# Antibody Fv substitutions at the DsrD interface

The target is DsrD from Archaeoglobi, a small protein associated with dissimilatory sulfite reduction. The antibody Fv sits on a lysine-rich helix and reaches onto a neighbouring helix and a patch of β-strands.

Target sequence: MADYTEEDKQKVLAQLSKKTWKIPELAKILKMDKKVVKKIVQDLINEGVAGYWSSGSTTYVATKEYIEELEKKRAEG

Starting Fv: VH: QITLKESGPTLVKPTQTLTLTCTVSGFSVKSSYVNWIRQPPGKALEWLGVIYKSGEKDYNAAFMSRLTITKDNSKNQVVLTMNNMDPVDTATYYCAREYDVGDVEAFDYWGQGTLVTVSS VL: DIQMTQSPSSLSASVGDRVTITCKASQDIYTRLAWYQQKPGKAPKLLIYDTSRRYTGVPDRFSGSGYGTDFTFTISSLQPEDIATYFCQQYLLSGLTFGQGTKLEIK

Co-folded model of the target and the binder:
Amino acid sequence: MADYTEEDKQKVLAQLSKKTWKIPELAKILKMDKKVVKKIVQDLINEGVAGYWSSGSTTYVATKEYIEELEKKRAEG
Amino acid sequence: QITLKESGPTLVKPTQTLTLTCTVSGFSVKSSYVNWIRQPPGKALEWLGVIYKSGEKDYNAAFMSRLTITKDNSKNQVVLTMNNMDPVDTATYYCAREYDVGDVEAFDYWGQGTLVTVSS
Amino acid sequence: DIQMTQSPSSLSASVGDRVTITCKASQDIYTRLAWYQQKPGKAPKLLIYDTSRRYTGVPDRFSGSGYGTDFTFTISSLQPEDIATYFCQQYLLSGLTFGQGTKLEIK
């Protein structure tokens, strides 16, 4: 069982829909432990709601919907 | 000077509960991520779990039914409890500190380790 | 769990040689990989994190590279004190996992 509340999960999900994040940055904004945020993100990815996105050597997280919009814009130039 | 040291029994009988204490110096367990990791003789390291700065925990799924990690910030100690020990659990047990940079989860300081033998 | 597979399992080389060890992840771990050195009877020492960044005090003959699933650890000029077992470790997901190790010996 996860060590987080449904409220915490929804806070994370809301932010993931707004932009791509590094997990430590997201945790700082939400005033949550970065390990808890990582756990929530991992569960959201396993549920198919969120994903990883890479730019250069840096890996970010966001909702799949947001990532799809980013990839669509990249393809359009 | 940063140190971690594991203490507890070195011989445990099958079905018994193992309790190991990690005592740290030179840093605070309150502001750190301390993990337990074990190494069976001649085999790869196995991550067991971590206790967060917040006091919340995350465990390796393979061990979570019999594993408990707690800490006492005032004593600067982290405690591993592992129930129902079996001979396959024979290993050197380490506590280790995470290198707290970004979201890195690699371990920059380790205890010397303690060999725990599980045998009849 | 993400499986980490190292090759070779053991290696003999001469002082001054370039040594290369590889680590393969069972799924994309992006850059979330560390390398450790472990001498007999001792705890591991962190050498490399985030694929290619040297930990403080690590000599620059140690380097790492890779991305995704295929990673390489290199010792540019082997020294006698580098005899050890070397491990990779992934930290993309909770459930951290280690490679089985590569034992390095001097000819």
């Amino acid at each position: 069982m996860a060590d987080y509340t449904e409220e915490d999960k929804q806070k994370v999900l809301a932010q993931l829909s707004k932009k791509t994040w590094k997990i430590p940055e997201l945790a700082k904004i939400l005033k949550m432990d970065k390990k808890v945020v990582k756990k929530i993100v991992q569960d959201l990815i396993n549920e198919g709601v969120a994903g990883y996105w890479s730019s250069g050597s840096t890996t970010y997280v966001a909702t799949k919907e947001y990532i799809e919009e980013l990839e669509k814009k990249r393809a359009e130039g | 000077q940063i140190t971690l040291k594991e203490s507890g029994p070195t011989l445990v009988k099958p079905t018994q509960t193992l309790t190991l204490t990690c005592t740290v110096s030179g840093f605070s367990v309150k502001s750190s991520y301390v993990n337990w990791i074990r190494q069976p003789p001649g085999k790869a390291l196995e991550w067991l779990g971590v206790i967060y700065k917040s006091g919340e925990k995350d465990y390796n799924a393979a061990f979570m039914s019999r594993l408990t990690i707690t800490k006492d910030n005032s004593k600067n100690q982290v405690v591993l409890t592992m129930n129902n020990m079996d001979p396959v659990d024979t290993a050197t047990y380490y506590c280790a500190r995470e290198y707290d940079v970004g979201d890195v989860e690699a371990f920059d300081y380790w205890g010397q380790g303690t060999l725990v033998t599980v045998s009849s | 769990d993400i499986q980490m597979t190292q090759s070779p399992s053991s290696l003999s080389a001469s002082v001054g040689d370039r040594v290369t060890i590889t680590c393969k992840a069972s799924q994309d771990i992006y850059t979330r990989l560390a390398w450790y050195q472990q001498k007999p009877g001792k705890a591991p020492k962190l050498l490399i994190y985030d694929t290619s960044r040297r930990y403080t005090g690590v000599p620059d003959r140690f380097s790492g590279s890779g991305y995704g699933t295929d990673f390489t650890f290199t010792i540019s000029s082997l020294q006698p004190e580098d005899i050890a077992t070397y491990f990779c470790q992934q930290y993309l997901l909770s459930g951290l996992t280690f490679g089985q190790g590569t034992k390095l010996e001097i000819k």

The structures here are computed, and so every effect on binding is a prediction rather than a measurement. Residues are numbered sequentially along each chain, not by an antibody scheme.

In the starting complex, heavy-chain D58, E98, D100 and E105 form salt bridges with the target lysines K34, K35, K38 and K39, while heavy-chain Y33 and Y52 rest against the start of that helix. The CDR-L3 backbone hydrogen-bonds to target K38 and Q42, and light-chain Y30 and Y67 meet the strands. Each variant is compared with its parent, the best design up to that point.

## CDR-L1 and CDR-H2

Light-chain Y30M scores about level with the parent. The tyrosine, in CDR-L1, lies against target Y52, S54 and T59. Methionine keeps Y52 and T59 but gives up S54, and the salt bridge from heavy-chain D58 to target K39 also drops out. A flexible nonpolar side chain can apparently stand in for the ring, but with nothing gained, the parent stays.

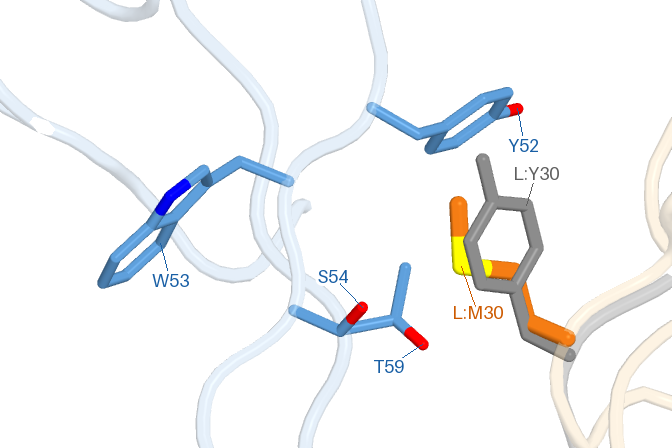
Light-chain Y30M, with the old side chain in gray, the new one in orange, and target Y52, W53, S54 and T59 in blue. Here and below, any dashes link polar atoms that lie close in one sampled model; the text counts only contacts that most of the models share.

Heavy-chain K57A is predicted to strengthen binding. This CDR-H2 lysine has no persistent contact with the target. With alanine there, the backbone hydrogen-bonds to the backbone of target A2, and heavy-chain E56 also settles against A2. Since the new bond uses no side-chain atoms, removing a long, positive side chain may simply let the target's N-terminus approach. K57A is carried forward.

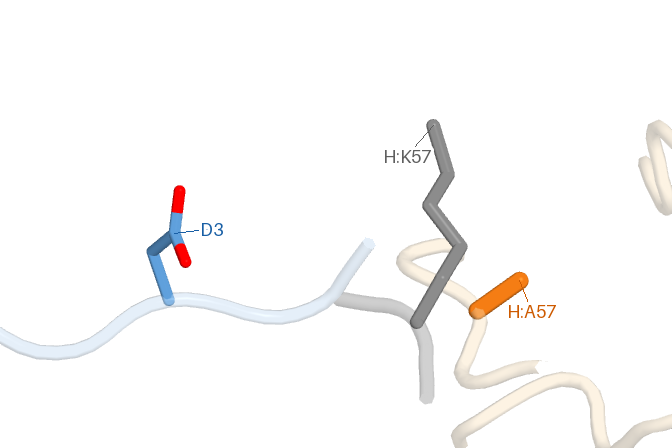
Heavy-chain K57A, shown with target D3.

Light-chain Y30F scores below this new parent. Phenylalanine touches target Y52 and T59 just as tyrosine does, and heavy-chain E105 even gains packing against target K35 and K38. Chemically, only the hydroxyl is gone, and the contacts do not explain the drop.

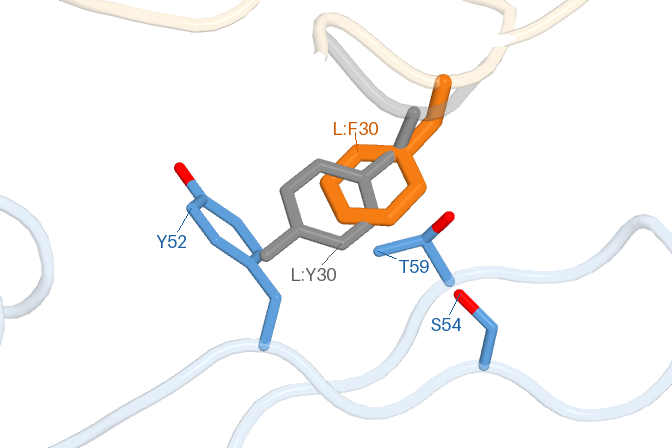
Light-chain Y30F beside target Y52, S54 and T59.

With light-chain Y30L, the Fv is predicted to bind much more weakly. Where tyrosine rests on target Y52 and T59, the leucine variant cannot be placed reliably on the target. Methionine is tolerated, so the problem may be shape: a shorter, branched side chain could fit the strand surface poorly.

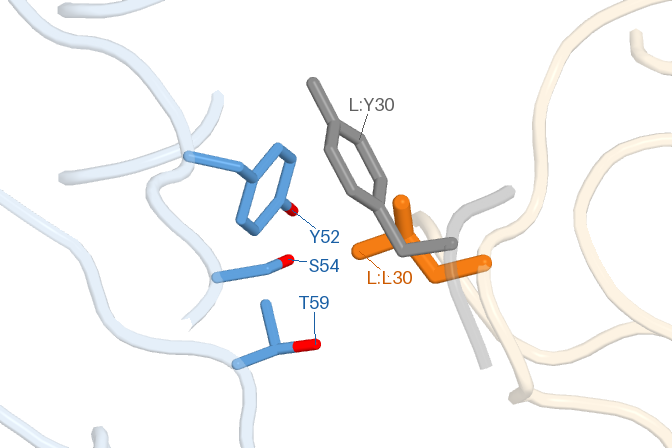
Light-chain Y30L, with target Y52, S54 and T59.

Light-chain Y30W is predicted to weaken binding. Tryptophan keeps the contact with target Y52 but loses T59, which suggests that the larger ring cannot sit across both. Tyrosine stays in the parent.

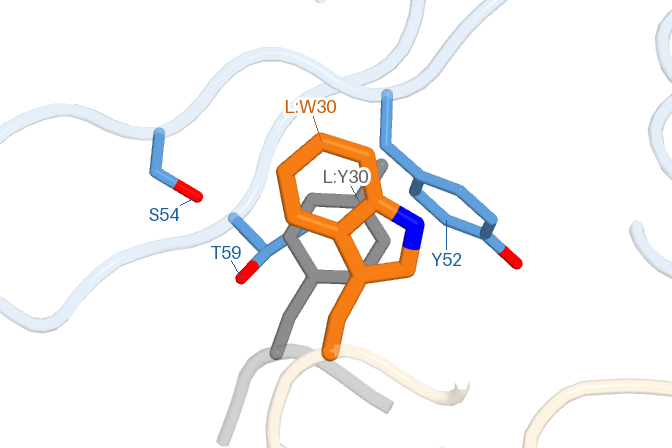
Light-chain Y30W near target Y52, S54 and T59.

## CDR-H3 and the target helices

Heavy-chain E98R is predicted to destabilize the complex severely. The parent's glutamate forms a salt bridge with target K35, whereas the arginine variant has no dependable binding geometry. The likely cause is that the charge reversal removes an attraction and puts a bulky cation in front of a cluster of lysines. E98 is retained.

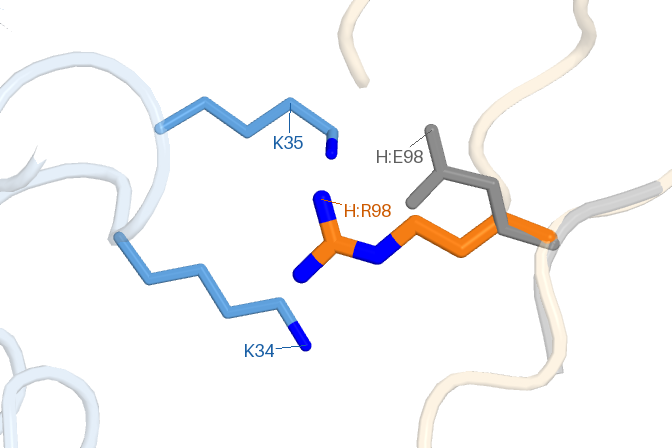
Heavy-chain E98R laid onto the parent's pose, with target K34 and K35.

The heavy-chain D103E variant is predicted to bind more tightly. Aspartate only rests against target P24. Glutamate keeps that contact and adds a hydrogen bond to the backbone of target I23, while heavy-chain E105 gains packing against target K38. The charge is unchanged, so the extra methylene probably supplies the reach needed to meet the backbone near the start of this helix. This variant becomes the parent.

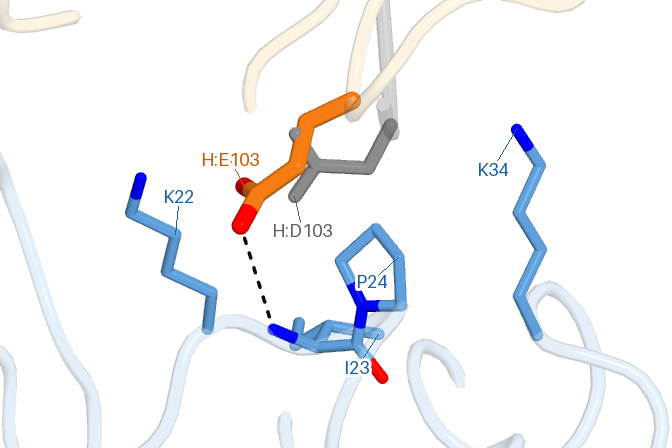
Heavy-chain D103E among target K22, I23, P24 and K34.

## CDR-L3, CDR-H1 and neighbouring loops

Light-chain S94T leaves predicted binding essentially unchanged. The CDR-L3 serine makes a backbone hydrogen bond to target Q42. Threonine preserves it, adds a side-chain hydrogen bond to Q42 and leans on target K38. Extra contacts do not automatically make a better design, and the parent keeps serine.

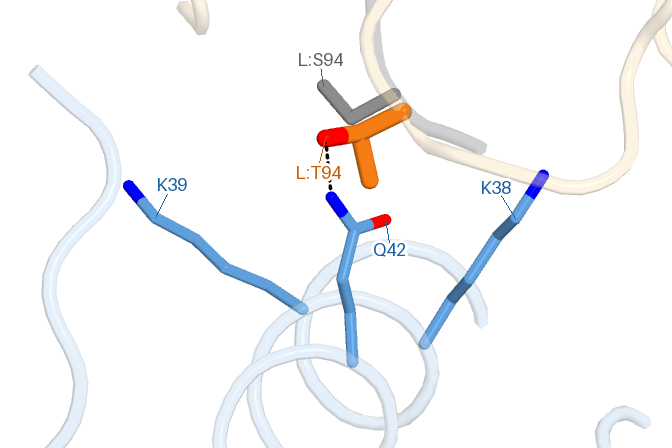
Light-chain S94T next to target K38, K39 and Q42.

Heavy-chain V34M scores above the parent and is kept. Neither valine nor methionine holds a contact with the target, so the interface offers no direct explanation. This CDR-H1 position usually points into the antibody core, where a longer side chain might better support the loop carrying heavy-chain Y33.

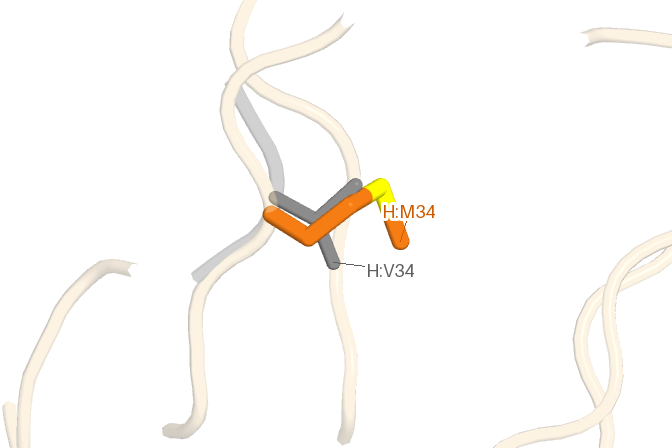
Heavy-chain V34M, with no target residue near enough to draw.

Together, heavy-chain Y52L and light-chain S94T are predicted to stabilize the complex. In CDR-H2, the tyrosine covers target A2, D33, K35 and V36. Leucine keeps only D33 and K35, but heavy-chain V50 now meets K35 as well. In CDR-L3, threonine retains the backbone hydrogen bond to target Q42, adds a side-chain bond to it, and packs against K38 and Q42.

The smaller leucine may allow a closer fit around the hydrocarbon stem of target K35. However, Y52L is never tested alone, and the neutral result for S94T comes from an earlier parent, so the credit belongs to the pair. Both are carried forward.

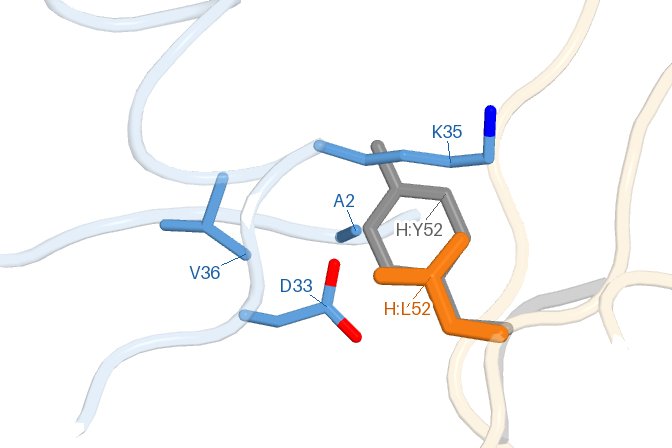
Heavy-chain Y52L with target A2, D33, K35 and V36.

Combining heavy-chain Y33H with light-chain Y30Q is predicted to weaken binding sharply. In the parent, heavy-chain Y33 hydrogen-bonds to target D33 and lies along D33, K34 and K35, while light-chain Y30 covers target Y52 and T59. The variant yields no trustworthy arrangement of the complex. Smaller, more polar side chains plausibly cost packing at both patches, but their effects cannot be separated. Neither is kept.

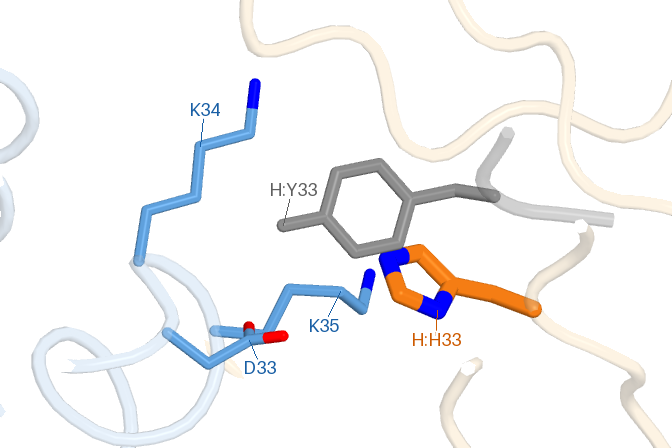
Heavy-chain Y33H alongside target D33, K34 and K35.

On the current parent, light-chain Y30F scores about the same as tyrosine and is not adopted. Either ring contacts target Y52 and T59. The same substitution scores below an earlier parent, so the cost of losing the hydroxyl seems to depend on the rest of the Fv.

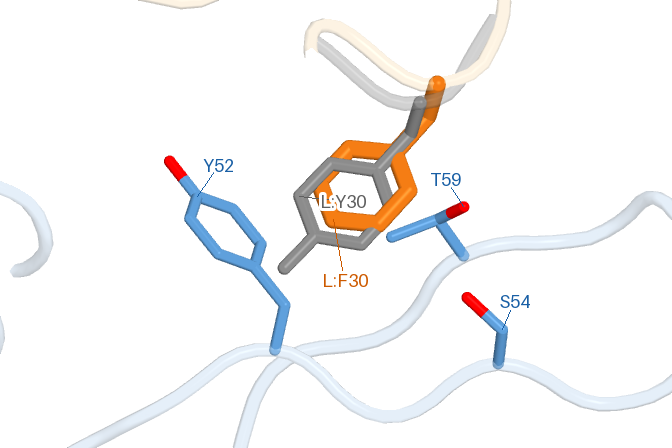
Light-chain Y30F against target Y52, S54 and T59.

Light-chain G95T is predicted to strengthen binding. Neither residue engages the target steadily, but the neighbours change: light-chain L93 gains a backbone hydrogen bond to target K38, and light-chain T94 gains packing against target K39. Replacing a flexible glycine may hold CDR-L3 in a shape that suits the helix. The substitution joins the parent.

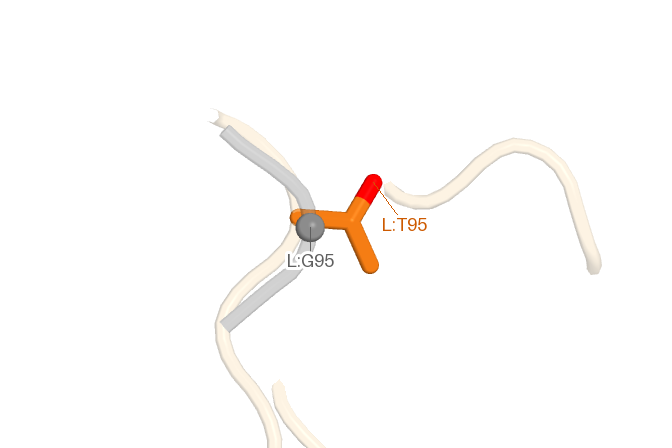
Light-chain G95T, with no target residue close enough to show.

## The CDR-H3 tip and the CDR1 tyrosines

Heavy-chain G102I scores far below the parent. Glycine makes a backbone hydrogen bond to target K34. Isoleucine loses that bond and touches target P24 instead, and although heavy-chain E103 picks up target K22, the salt bridge from heavy-chain D100 to K34 disappears. A bulky β-branched residue probably shifts the loop away from K34, and the new packing appears to be poor compensation.

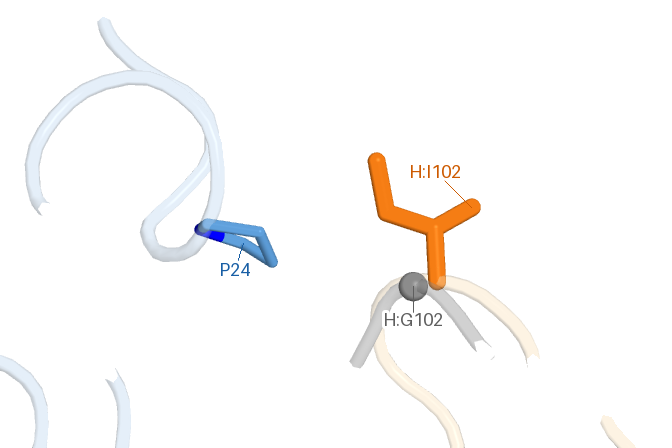
Heavy-chain G102I beside target P24.

The variant carrying heavy-chain Y33G and light-chain Y30F is predicted to bind far more weakly. It has no reliable placement to compare with the parent, where heavy-chain Y33 covers target D33 through K35 and light-chain Y30 meets target Y52 and T59. Because Y30F alone is neutral on this same parent, Y33G is the likely cause. Glycine offers neither a ring to pack along the lysines nor a hydroxyl to bond with target D33. The parent is unchanged.

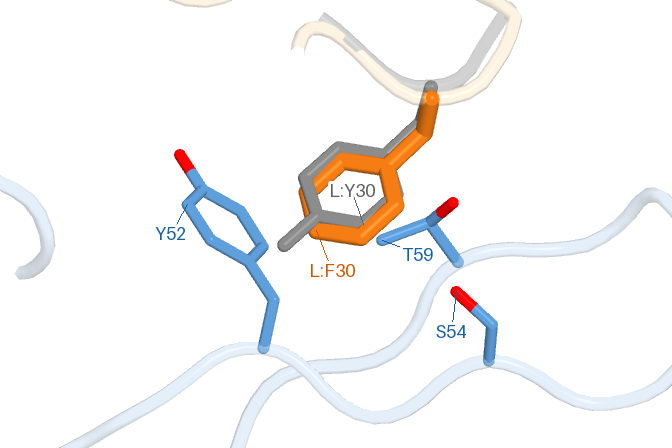
Light-chain Y30F from the paired variant, with target Y52, S54 and T59.

Heavy-chain G102E makes little difference to predicted binding. Glutamate preserves the backbone hydrogen bond to target K34 and adds a salt bridge with target K22, which may be too exposed to water to contribute much. Set beside G102I, this suggests that the position can take a side chain as long as the grip on K34 survives. Glycine stays.

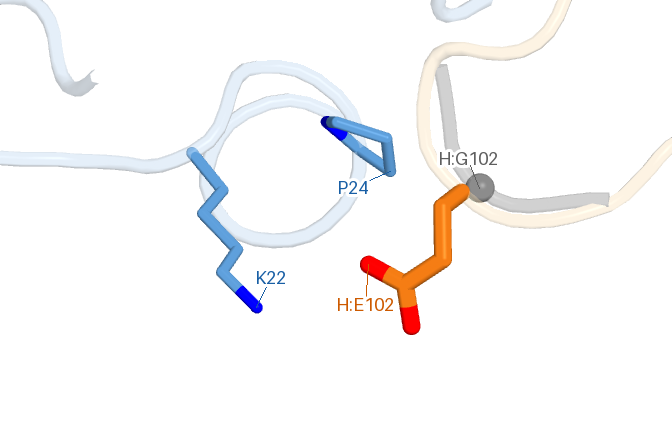
Heavy-chain G102E near target K22 and P24.

## The whole interface

The best design carries heavy-chain V34M, Y52L, K57A and D103E with light-chain S94T and G95T. It scores far above the starting Fv, and its interface is modelled with confidence.

Final Fv: VH: QITLKESGPTLVKPTQTLTLTCTVSGFSVKSSYMNWIRQPPGKALEWLGVILKSGEADYNAAFMSRLTITKDNSKNQVVLTMNNMDPVDTATYYCAREYDVGEVEAFDYWGQGTLVTVSS VL: DIQMTQSPSSLSASVGDRVTITCKASQDIYTRLAWYQQKPGKAPKLLIYDTSRRYTGVPDRFSGSGYGTDFTFTISSLQPEDIATYFCQQYLLTTLTFGQGTKLEIK

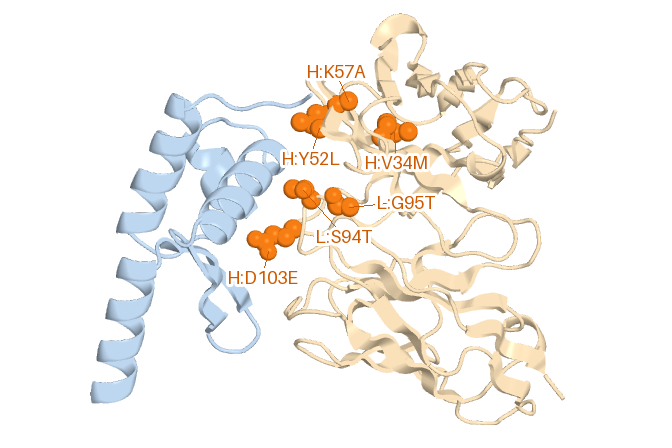
The final complex, with the target in pale blue, the Fv in pale orange, and side chains that differ from the start as orange spheres.

The predictions favor acidic side chains facing the target's lysines: heavy-chain D100 for K34, E98 for K35, E105 for K35 and K38, and D58 for K39. At heavy-chain 103 they prefer glutamate, which reaches the backbone of target I23. Backbone hydrogen bonds complete the hold on the lysine-rich helix, from heavy-chain G102 to target K34 and from light-chain residues 91 to 94 to target K38 and Q42.

For packing, they favor tyrosine at heavy-chain 33 and at light-chain 30. At the latter, methionine is tolerated on the starting Fv and phenylalanine depends on the parent. Leucine at heavy-chain 52 and threonine at light-chain 94 are favored as a pair. Alanine at heavy-chain 57 suits the approach of the target's N-terminus, while methionine at heavy-chain 34 and threonine at light-chain 95 help without steady target contact, perhaps by shaping their loops.

The predictions argue against a positive charge at heavy-chain 98, stripping the ring from heavy-chain 33, leucine or tryptophan at light-chain 30, and a branched hydrophobic residue at heavy-chain 102 that costs the polar contacts with target K34.